The target is a DRTGG domain-containing protein from unclassified Spirochaetota.

Target sequence: MKISEAIQILNAEVHNAEKEQLDAEIKTARASDLMSEILASTEVPDMLLTGLTNAQVIRLASIFGIKAITIVRGKEVDPKIFLLAKEEKIVIMTTKYSLFTSCGKLYEKGINGEIINAPKPR

Starting nanobody, numbered sequentially along the chain: QVQLVESGGGLVQAGGSLRLSCAASGFTSSKTVRYWYRQAPGKEREWVAAILTSDGFTEYADSVKGRFTISRDNAKNTVYLQMNSLKPEDTAVYYCYVRYRGSYWGQGTQVTVSA

Computed backbone of the complex, before any changes:
């Protein structure tokens, strides 16, 4: 699905996104509220859903090549986080839905989860 | 050609300390995540620690919190793992790993903790 479609499904507010970014495709998503779990992941999702609002989440998303971040539960987000996401070319959106509800709405529309594995040697 | 070389492994008695190093070559970016993983005989490889090299943010597996410290020296493109209060359960091959445009592993260094 396109990021623009995910925004509508989640009734989300979009912050500092370019039009070209909204046309990007997402096929996979991951949800986590734990930095350790996000860091330990072997798979790169197209979208991360989280209640975390710190700068480290944005920096990780940039390093991993994650296209979009959804901040759940209507959390207030420091404007500096939106600016950082813009600099890193990551679409950041906010929704009032819970983490579970947001995941459920995307999943029923064809977004896949992945099984989390440790990175494997070549 | 990204390469990672671990060093500093060895045999140590329980309660002792070791410091592992992971020198990287083939990239110079400070926008990476550098990791330590370990694999005990007959077990799956497990995450130990991670550091965001841009700002020094760290995270640890619960099993090593308070005993292990990951650090970086960006000028040397090197990360370290200071392992204190070592236990026999810490016996494993320790691997460094980098997330940078892809996934790259070191060859590993053996750490053996005797009772």
């Amino acid at each position: 699905m396109k990021i623009s479609e995910a925004i509508q499904i989640l009734n989300a507010e979009v912050h500092n996104a370019e039009k070209e970014q909204l046309d990007a495709e997402i096929k996979t998503a991951r949800a986590s509220d734990l930095m350790s779990e996000i860091l330990a992941s072997t798979e790169v999702p197209d979208m991360l859903l989280t209640g975390l609002t710190n700068a480290q989440v944005i920096r990780l998303a940039s390093i991993f090549g994650i296209k979009a971040i959804t901040i759940v539960r209507g959390k207030e987000v420091d404007p500096k986080i939106f600016l950082l996401a813009k600099e890193e070319k990551i679409v950041i959106m906010t929704t009032k839905y819970s983490l579970f509800t947001s995941c459920g709405k995307l999943y029923e529309k064809g977004i896949n989860g992945e099984i989390i594995n440790a990175p494997k040697p070549r | 050609q990204v390469q990672l070389v671990e060093s500093g492994g060895g045999l140590v008695q329980a309660g002792g300390s070791l410091r592992l190093s992971c020198a990287a070559s083939g990239f110079t970016s400070s926008k990476t995540v550098r990791y330590w993983y370990r694999q005990a005989p007959g077990k799956e490889r497990e995450w130990v620690a991670a550091i965001l090299t841009s700002d020094g943010f760290t995270e640890y597996a619960d099993s090593v919190k308070g005993r292990f410290t990951i650090s970086r020296d960006n000028a040397k493109n090197t990360v370290y793992l200071q392992m204190n209060s070592l236990k026999p359960e810490d016996t494993a091959v320790y691997y460094c790993y980098v997330r940078y445009r892809g996934s790259y592993w070191g060859q590993g260094t053996q750490v053996t903790v005797s009772a």

All structures and effects here are computed, not measured, and each outcome comes from comparing predicted interfaces.

The first variant combines K31W, T32M and Y35W in the nanobody's CDR1, and it ranks far lower than the starting design, our baseline. Originally, K31 and T32 only graze target I63, with K31 also near E88, while Y35 hydrogen-bonds to the backbone of target L39. After the swaps, the nanobody cannot be placed reliably on the target. The added bulk may be hard to accommodate, but no single swap can be blamed.

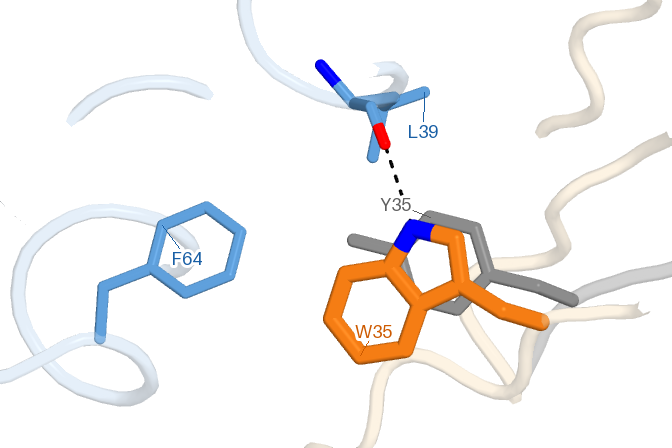
Y35W beside target L39 and F64, with the old side chain in gray, the new one in orange and target residues in blue. Here and below, any dashes link polar atoms that lie close in one sampled model; the text follows the consensus of the predictions, so the two can differ.

With R99K in CDR3, predicted binding is essentially unchanged. The arginine lies against target I63 and F64, whereas the lysine keeps only F64. Both have a long aliphatic stem that can cover a hydrophobic surface, which may explain the tolerance. The baseline keeps R99.

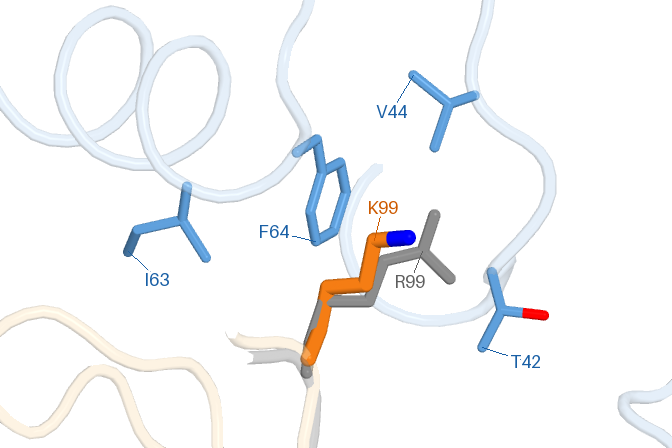
R99K with target T42, V44, I63 and F64.

T32I in CDR1, together with L52F and D55Y in CDR2, is expected to reduce affinity. Position 32 stays marginal. L52 touches target Q56 and L60, and the phenylalanine instead meets L39, R59 and L60. Y55 still rests against target R59 but cannot make the aspartate's salt bridge, and the hydrogen bond from nanobody Y35 also disappears. The lost charge pair is a plausible cost, though it is not isolated here.

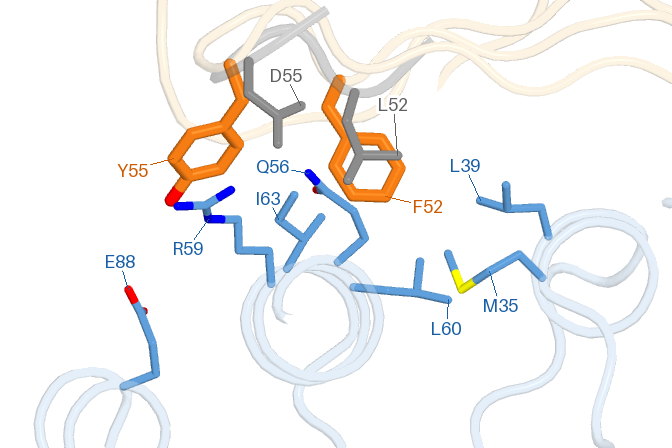
L52F and D55Y among target M35, L39, Q56, R59, L60, I63 and E88.

Next come T32L and Y35M in CDR1 with F57V in CDR2, and predicted binding is much weaker. No dependable binding mode emerges, so there are no new contacts to read. The swaps remove both the hydroxyl that bonds to target L39 and the ring at 57 that covers target M35 and Q56, and their effects cannot be separated.

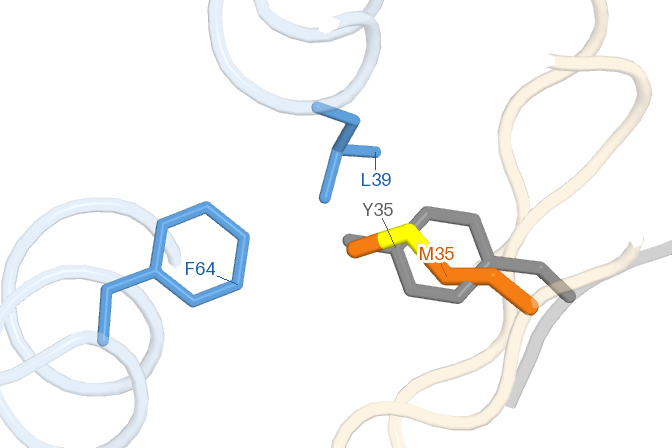
Y35M near target L39 and F64.

A variant carrying T32N, F57I and the CDR3 swap Y97E ranks lower. N32 is as peripheral as the threonine. I57 keeps target Q56 but no longer reaches target M35, E97 gives up the tyrosine's contact with target P119, and nanobody L52 slips off Q56. Trading two aromatic rings for smaller side chains probably leaves less surface buried.

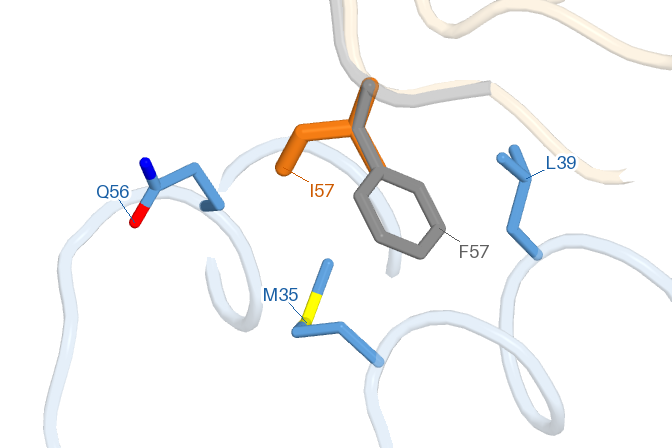
F57I with target M35, L39 and Q56, with the old binder superimposed on the new pose.

F57K alone is expected to hurt badly. The phenylalanine sits against target M35 and Q56, and with lysine the complex no longer has a credible predicted arrangement. A flexible, charged chain is presumably a poor substitute for a flat ring against methionine, and it may also be repelled by the nearby target R59.

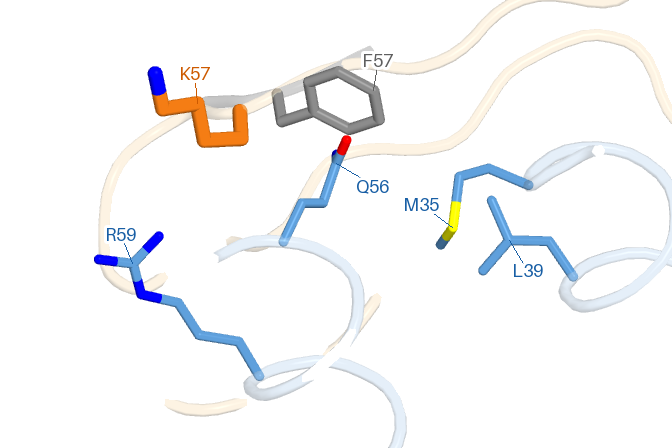
F57K with target M35, L39, Q56 and R59.

For Y35M, D55L and F57L together, predicted binding is sharply reduced, and again the docking is too uncertain to interpret. This set takes away the hydrogen bond to target L39, the salt bridge to target R59 and the ring over target M35. Leucine preserves hydrophobicity at 57, but not the aromatic shape.

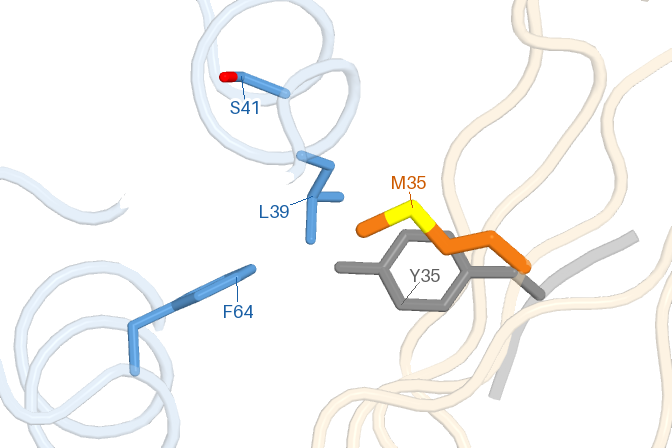
Y35M alongside target L39, S41 and F64.

Y100S in CDR3 is expected to help. The tyrosine has no consistent contact with the target, and the serine merely brushes target I63, so direct contacts do not explain the gain. A smaller residue might let the loop settle more comfortably. Y100S enters the baseline.

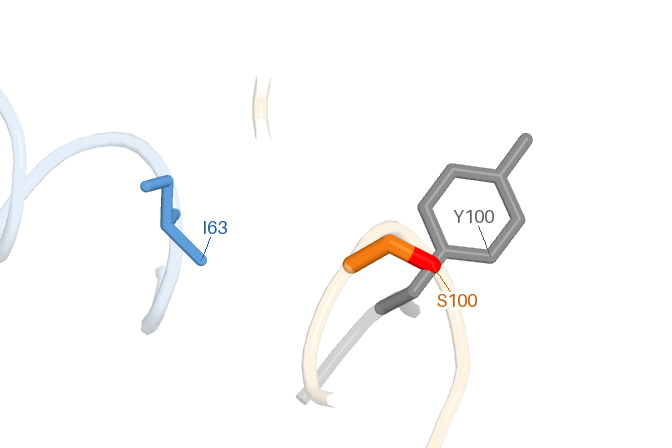
Y100S next to target I63.

Reversing a CDR2 charge with D55K weakens predicted binding. In this baseline, D55 hydrogen-bonds to target Q56 and forms a salt bridge with target R59. Lysine loses both and puts its positive charge close to the arginine. Nanobody L52 picks up R59, while nanobody E59 loses target S36. Turning attraction into repulsion is the likely cause, consistent with the lower ranks of the tyrosine and leucine variants at 55.

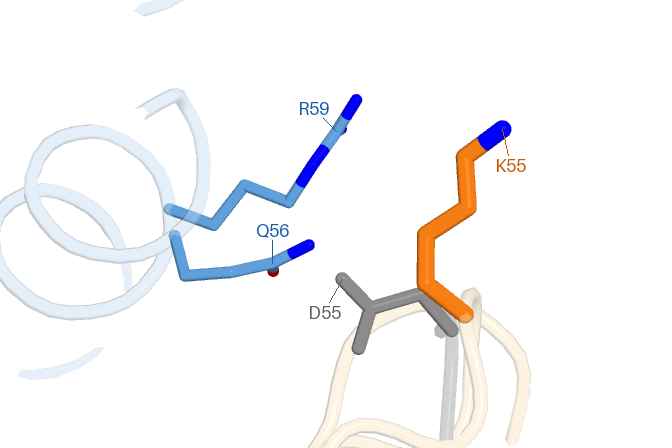
D55K facing target Q56 and R59.

Combining K31Y, L52T and R99K, one swap in each CDR, is expected to reduce affinity severely, and no trustworthy complex results. In the baseline, K31 pairs with target E88, L52 contacts target Q56 and L60, and R99 lies on target F64 while hydrogen-bonding to the backbone of S41. Since R99K alone was neutral earlier, suspicion falls more on the lost salt bridge or the small, polar residue at 52.

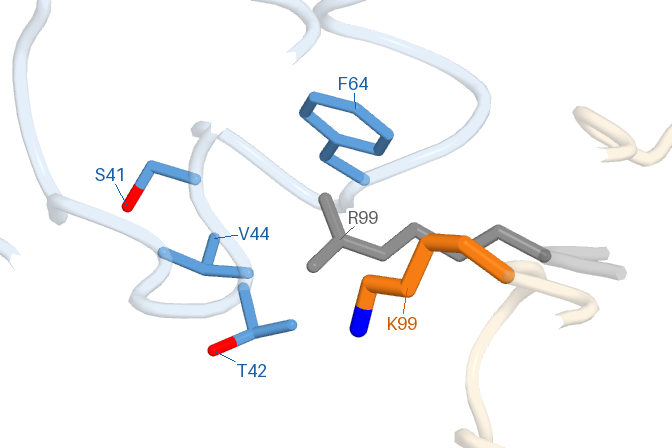
R99K with target S41, T42, V44 and F64.

With Y35M, L52F and F57Y, predicted binding is improved. Nanobody M35 exchanges the tyrosine's hydrogen bond for nonpolar contact with target L39 and F64. F52 spreads across target M35, L39, R59, L60 and I63, where leucine reached only Q56 and L60, and Y57 preserves the ring over target M35 and Q56. Elsewhere, nanobody Y37 gains a hydrogen bond to the backbone of target A40, W47 meets target L39 and Y97 meets target T42, although W105 leaves target K120.

Fuller coverage of the hydrophobic helical surface is a reasonable explanation, with the credit shared among the swaps. Both earlier Y35M variants also lacked the ring at 57, and the earlier L52F variant lacked D55, so those companion swaps may have been the trouble. All three changes join the baseline.

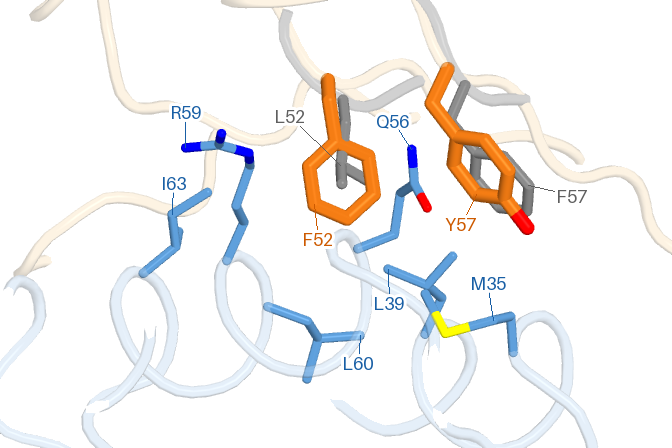
L52F and F57Y against target M35, L39, Q56, R59, L60 and I63.

T32M and V33M in CDR1, plus Y57W, give a variant that ranks lower. M32 remains at the fringe. M33 adds target L39 and L60 to the valine's I63 and F64, and W57 adds target L39. Their neighbors give ground, however: nanobody M35 loses L39, Y37 loses its bond to A40, and F52 trades target M35 for Q56. The larger side chains may be crowding one another.

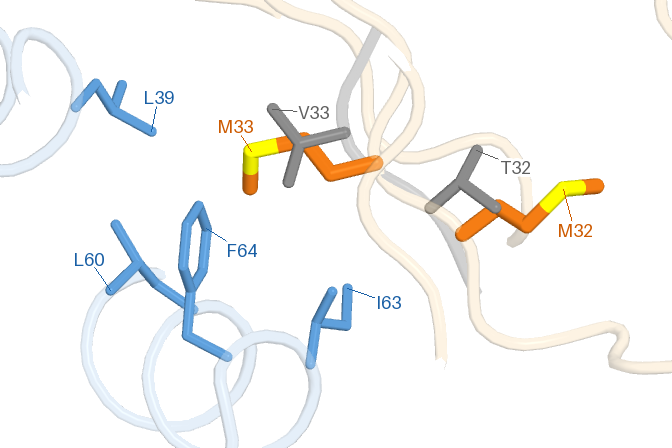
V33M and T32M with target L39, L60, I63 and F64.

V33I by itself is expected to enhance affinity. With one more carbon, the side chain extends from target I63 and F64 to L39 and L60 as well, while nanobody F52 shifts from I63 to Q56. Methionine reached the same residues, so the advantage may lie in filling this hydrophobic space while keeping valine's compact, β-branched shape. I33 is carried forward.

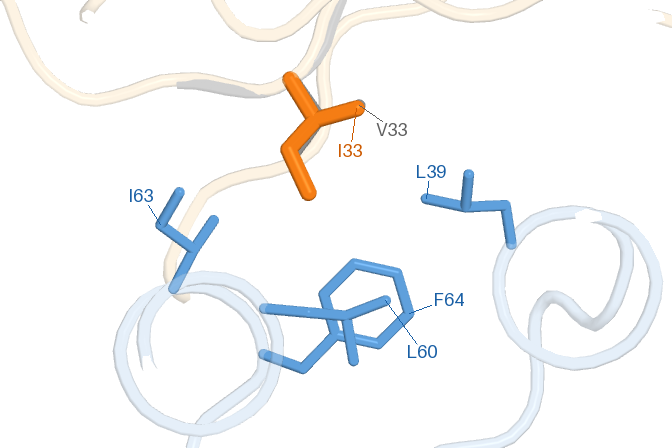
V33I amid target L39, L60, I63 and F64.

T32N, the CDR2 swap S54I and Y97E together leave predicted binding about the same. Before and after, position 32 just skims target I63, position 54 just skims target R59, and position 97 has no lasting partner in this baseline. Nanobody Y37 loses its hydrogen bond to target A40 with little apparent net cost. The baseline stays as it is.

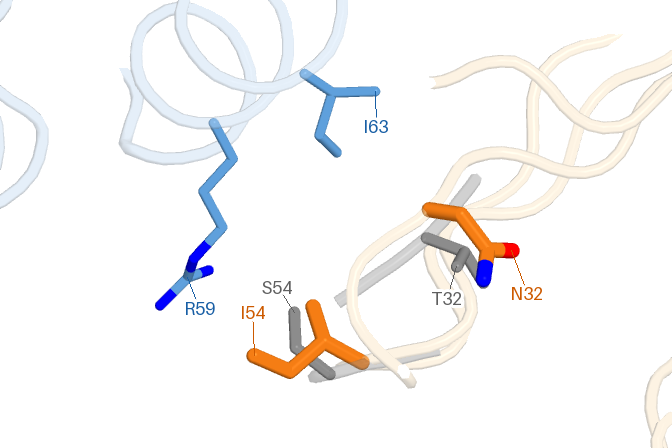
T32N and S54I near target R59 and I63.

The combination of Y57W, R99K and S100L also ranks about level with the baseline and is not adopted. W57 covers target M35 and Q56 as tyrosine does, K99 again keeps target F64 and loses I63, and L100 touches I63 as lightly as serine. Nanobody E59 gains target S36. Position 57 seems to accept different aromatic rings, and small size is evidently not a strict requirement at 100.

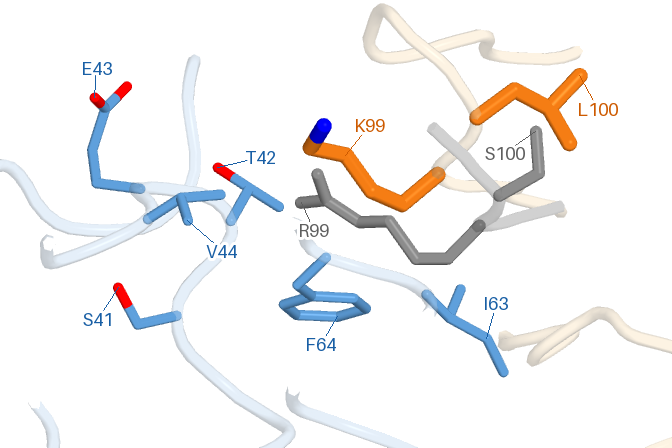
R99K and S100L with target S41, T42, E43, V44, I63 and F64.

Y57T with the CDR3 swaps S100N and R101P is expected to hurt greatly. T57 retains target Q56 but loses target M35, and nanobody M35 comes away from target L39. N100 loses the faint contact with target I63, while P101 acquires one that the arginine lacked. Proline could distort the loop, but the result also fits a pattern: every variant without an aromatic residue at 57 ranks lower.

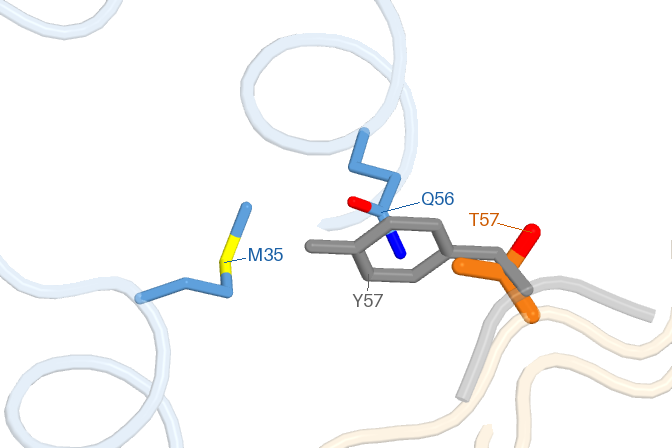
Y57T beside target M35 and Q56.

Predicted binding is weaker with I33L. Leucine keeps target L39, I63 and F64 but misses L60, and nanobody M35 loses F64. Gains elsewhere do not compensate: F52 reaches target I63, W105 meets target P121, and D55 recovers its salt bridge with target R59, which this baseline's model lacks. Since the two side chains are isomers, the difference probably comes from where they branch. I33 stays.

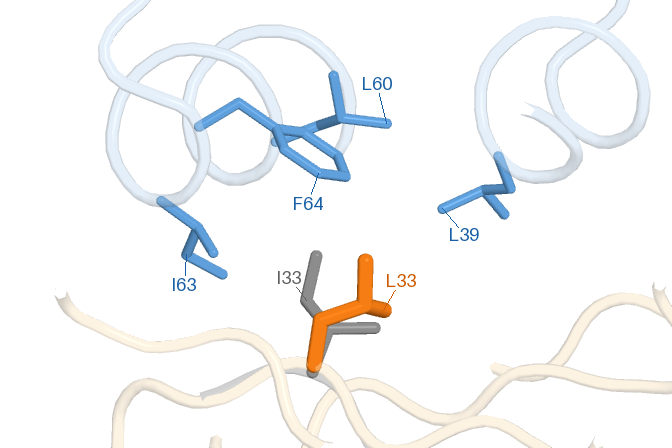
I33L with target L39, L60, I63 and F64.

The CDR2 swap T53S, joined by S54I and Y97E, ranks higher. Positions 53 and 97 have no persistent target contact before or after, and 54 stays at the edge of target R59. Nanobody D55 regains its salt bridge with R59, while nanobody M35 loses target L39 and Y37 loses its bond to target A40. S54I and Y97E were neutral alongside T32N, so T53S, or the retention of T32, may matter. A subtle adjustment of CDR2 is possible, but the contacts give no clear explanation. All three swaps pass into the baseline.

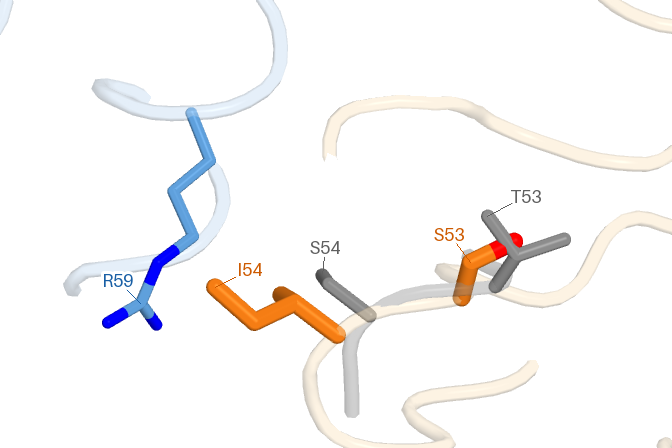
S54I and T53S near target R59.

E59L in CDR2 is expected to reduce affinity. Leucine touches target M35 and L39, just as the glutamate does, but the surrounding fit loosens: nanobody W47 and A50 both lose L39, and nanobody M35 loses target F64. The branched side chain may displace its neighbors where the slimmer glutamate stem fits, so a hydrophobic partner does not guarantee that leucine will do better. E59 is kept.

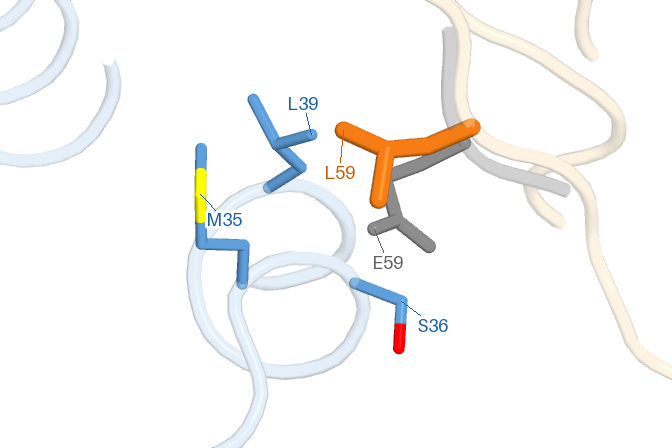
E59L with target M35, S36 and L39.

The best design carries V33I, Y35M, L52F, T53S, S54I, F57Y, Y97E and Y100S. It ranks far higher than the start, and its interface is predicted with confidence.

Final sequence: QVQLVESGGGLVQAGGSLRLSCAASGFTSSKTIRMWYRQAPGKEREWVAAIFSIDGYTEYADSVKGRFTISRDNAKNTVYLQMNSLKPEDTAVYYCEVRSRGSYWGQGTQVTVSA

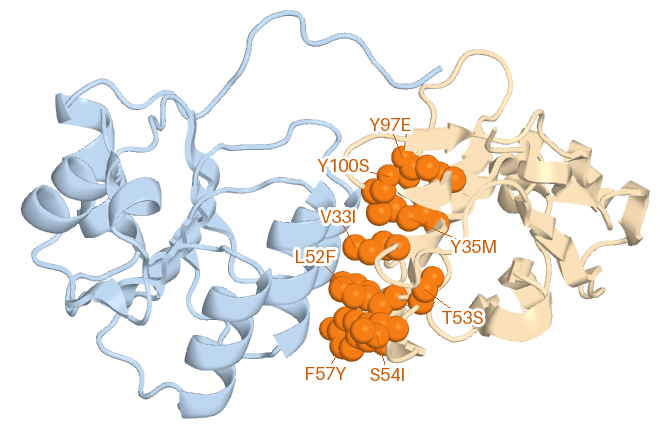
The final complex, with the target in pale blue, the nanobody in pale orange and the side chains that differ from the start as orange spheres.

For this target, the predictions favor a closely fitted hydrophobic cover over its helical residues M35, L39, L60, I63 and F64. On the nanobody, that means isoleucine at 33, which ranks above valine and leucine, and an aromatic ring at 57 against target M35 and Q56. Phenylalanine at 52 and methionine at 35 suit this surface too, though their support comes from a combined variant. W47, A50 and the stem of E59 enclose target L39, and the long side chain of R99 covers target F64, a job lysine can also do.

Around that core, the predictions favor complementary charges, most clearly aspartate at 55 opposite target R59 and Q56. The final model also pairs nanobody K31 with target E88 and framework E44 with target K120. Nanobody R45 hydrogen-bonds to the backbone of target P121 and R122, and R101 to that of target S62, though none of these edge contacts is tested alone. The changes to avoid are a positive charge at 55, a non-aromatic residue at 57, and leucine at 33 or 59. Extra bulk or hydrophobicity appears useful only where it leaves the neighboring side chains well seated.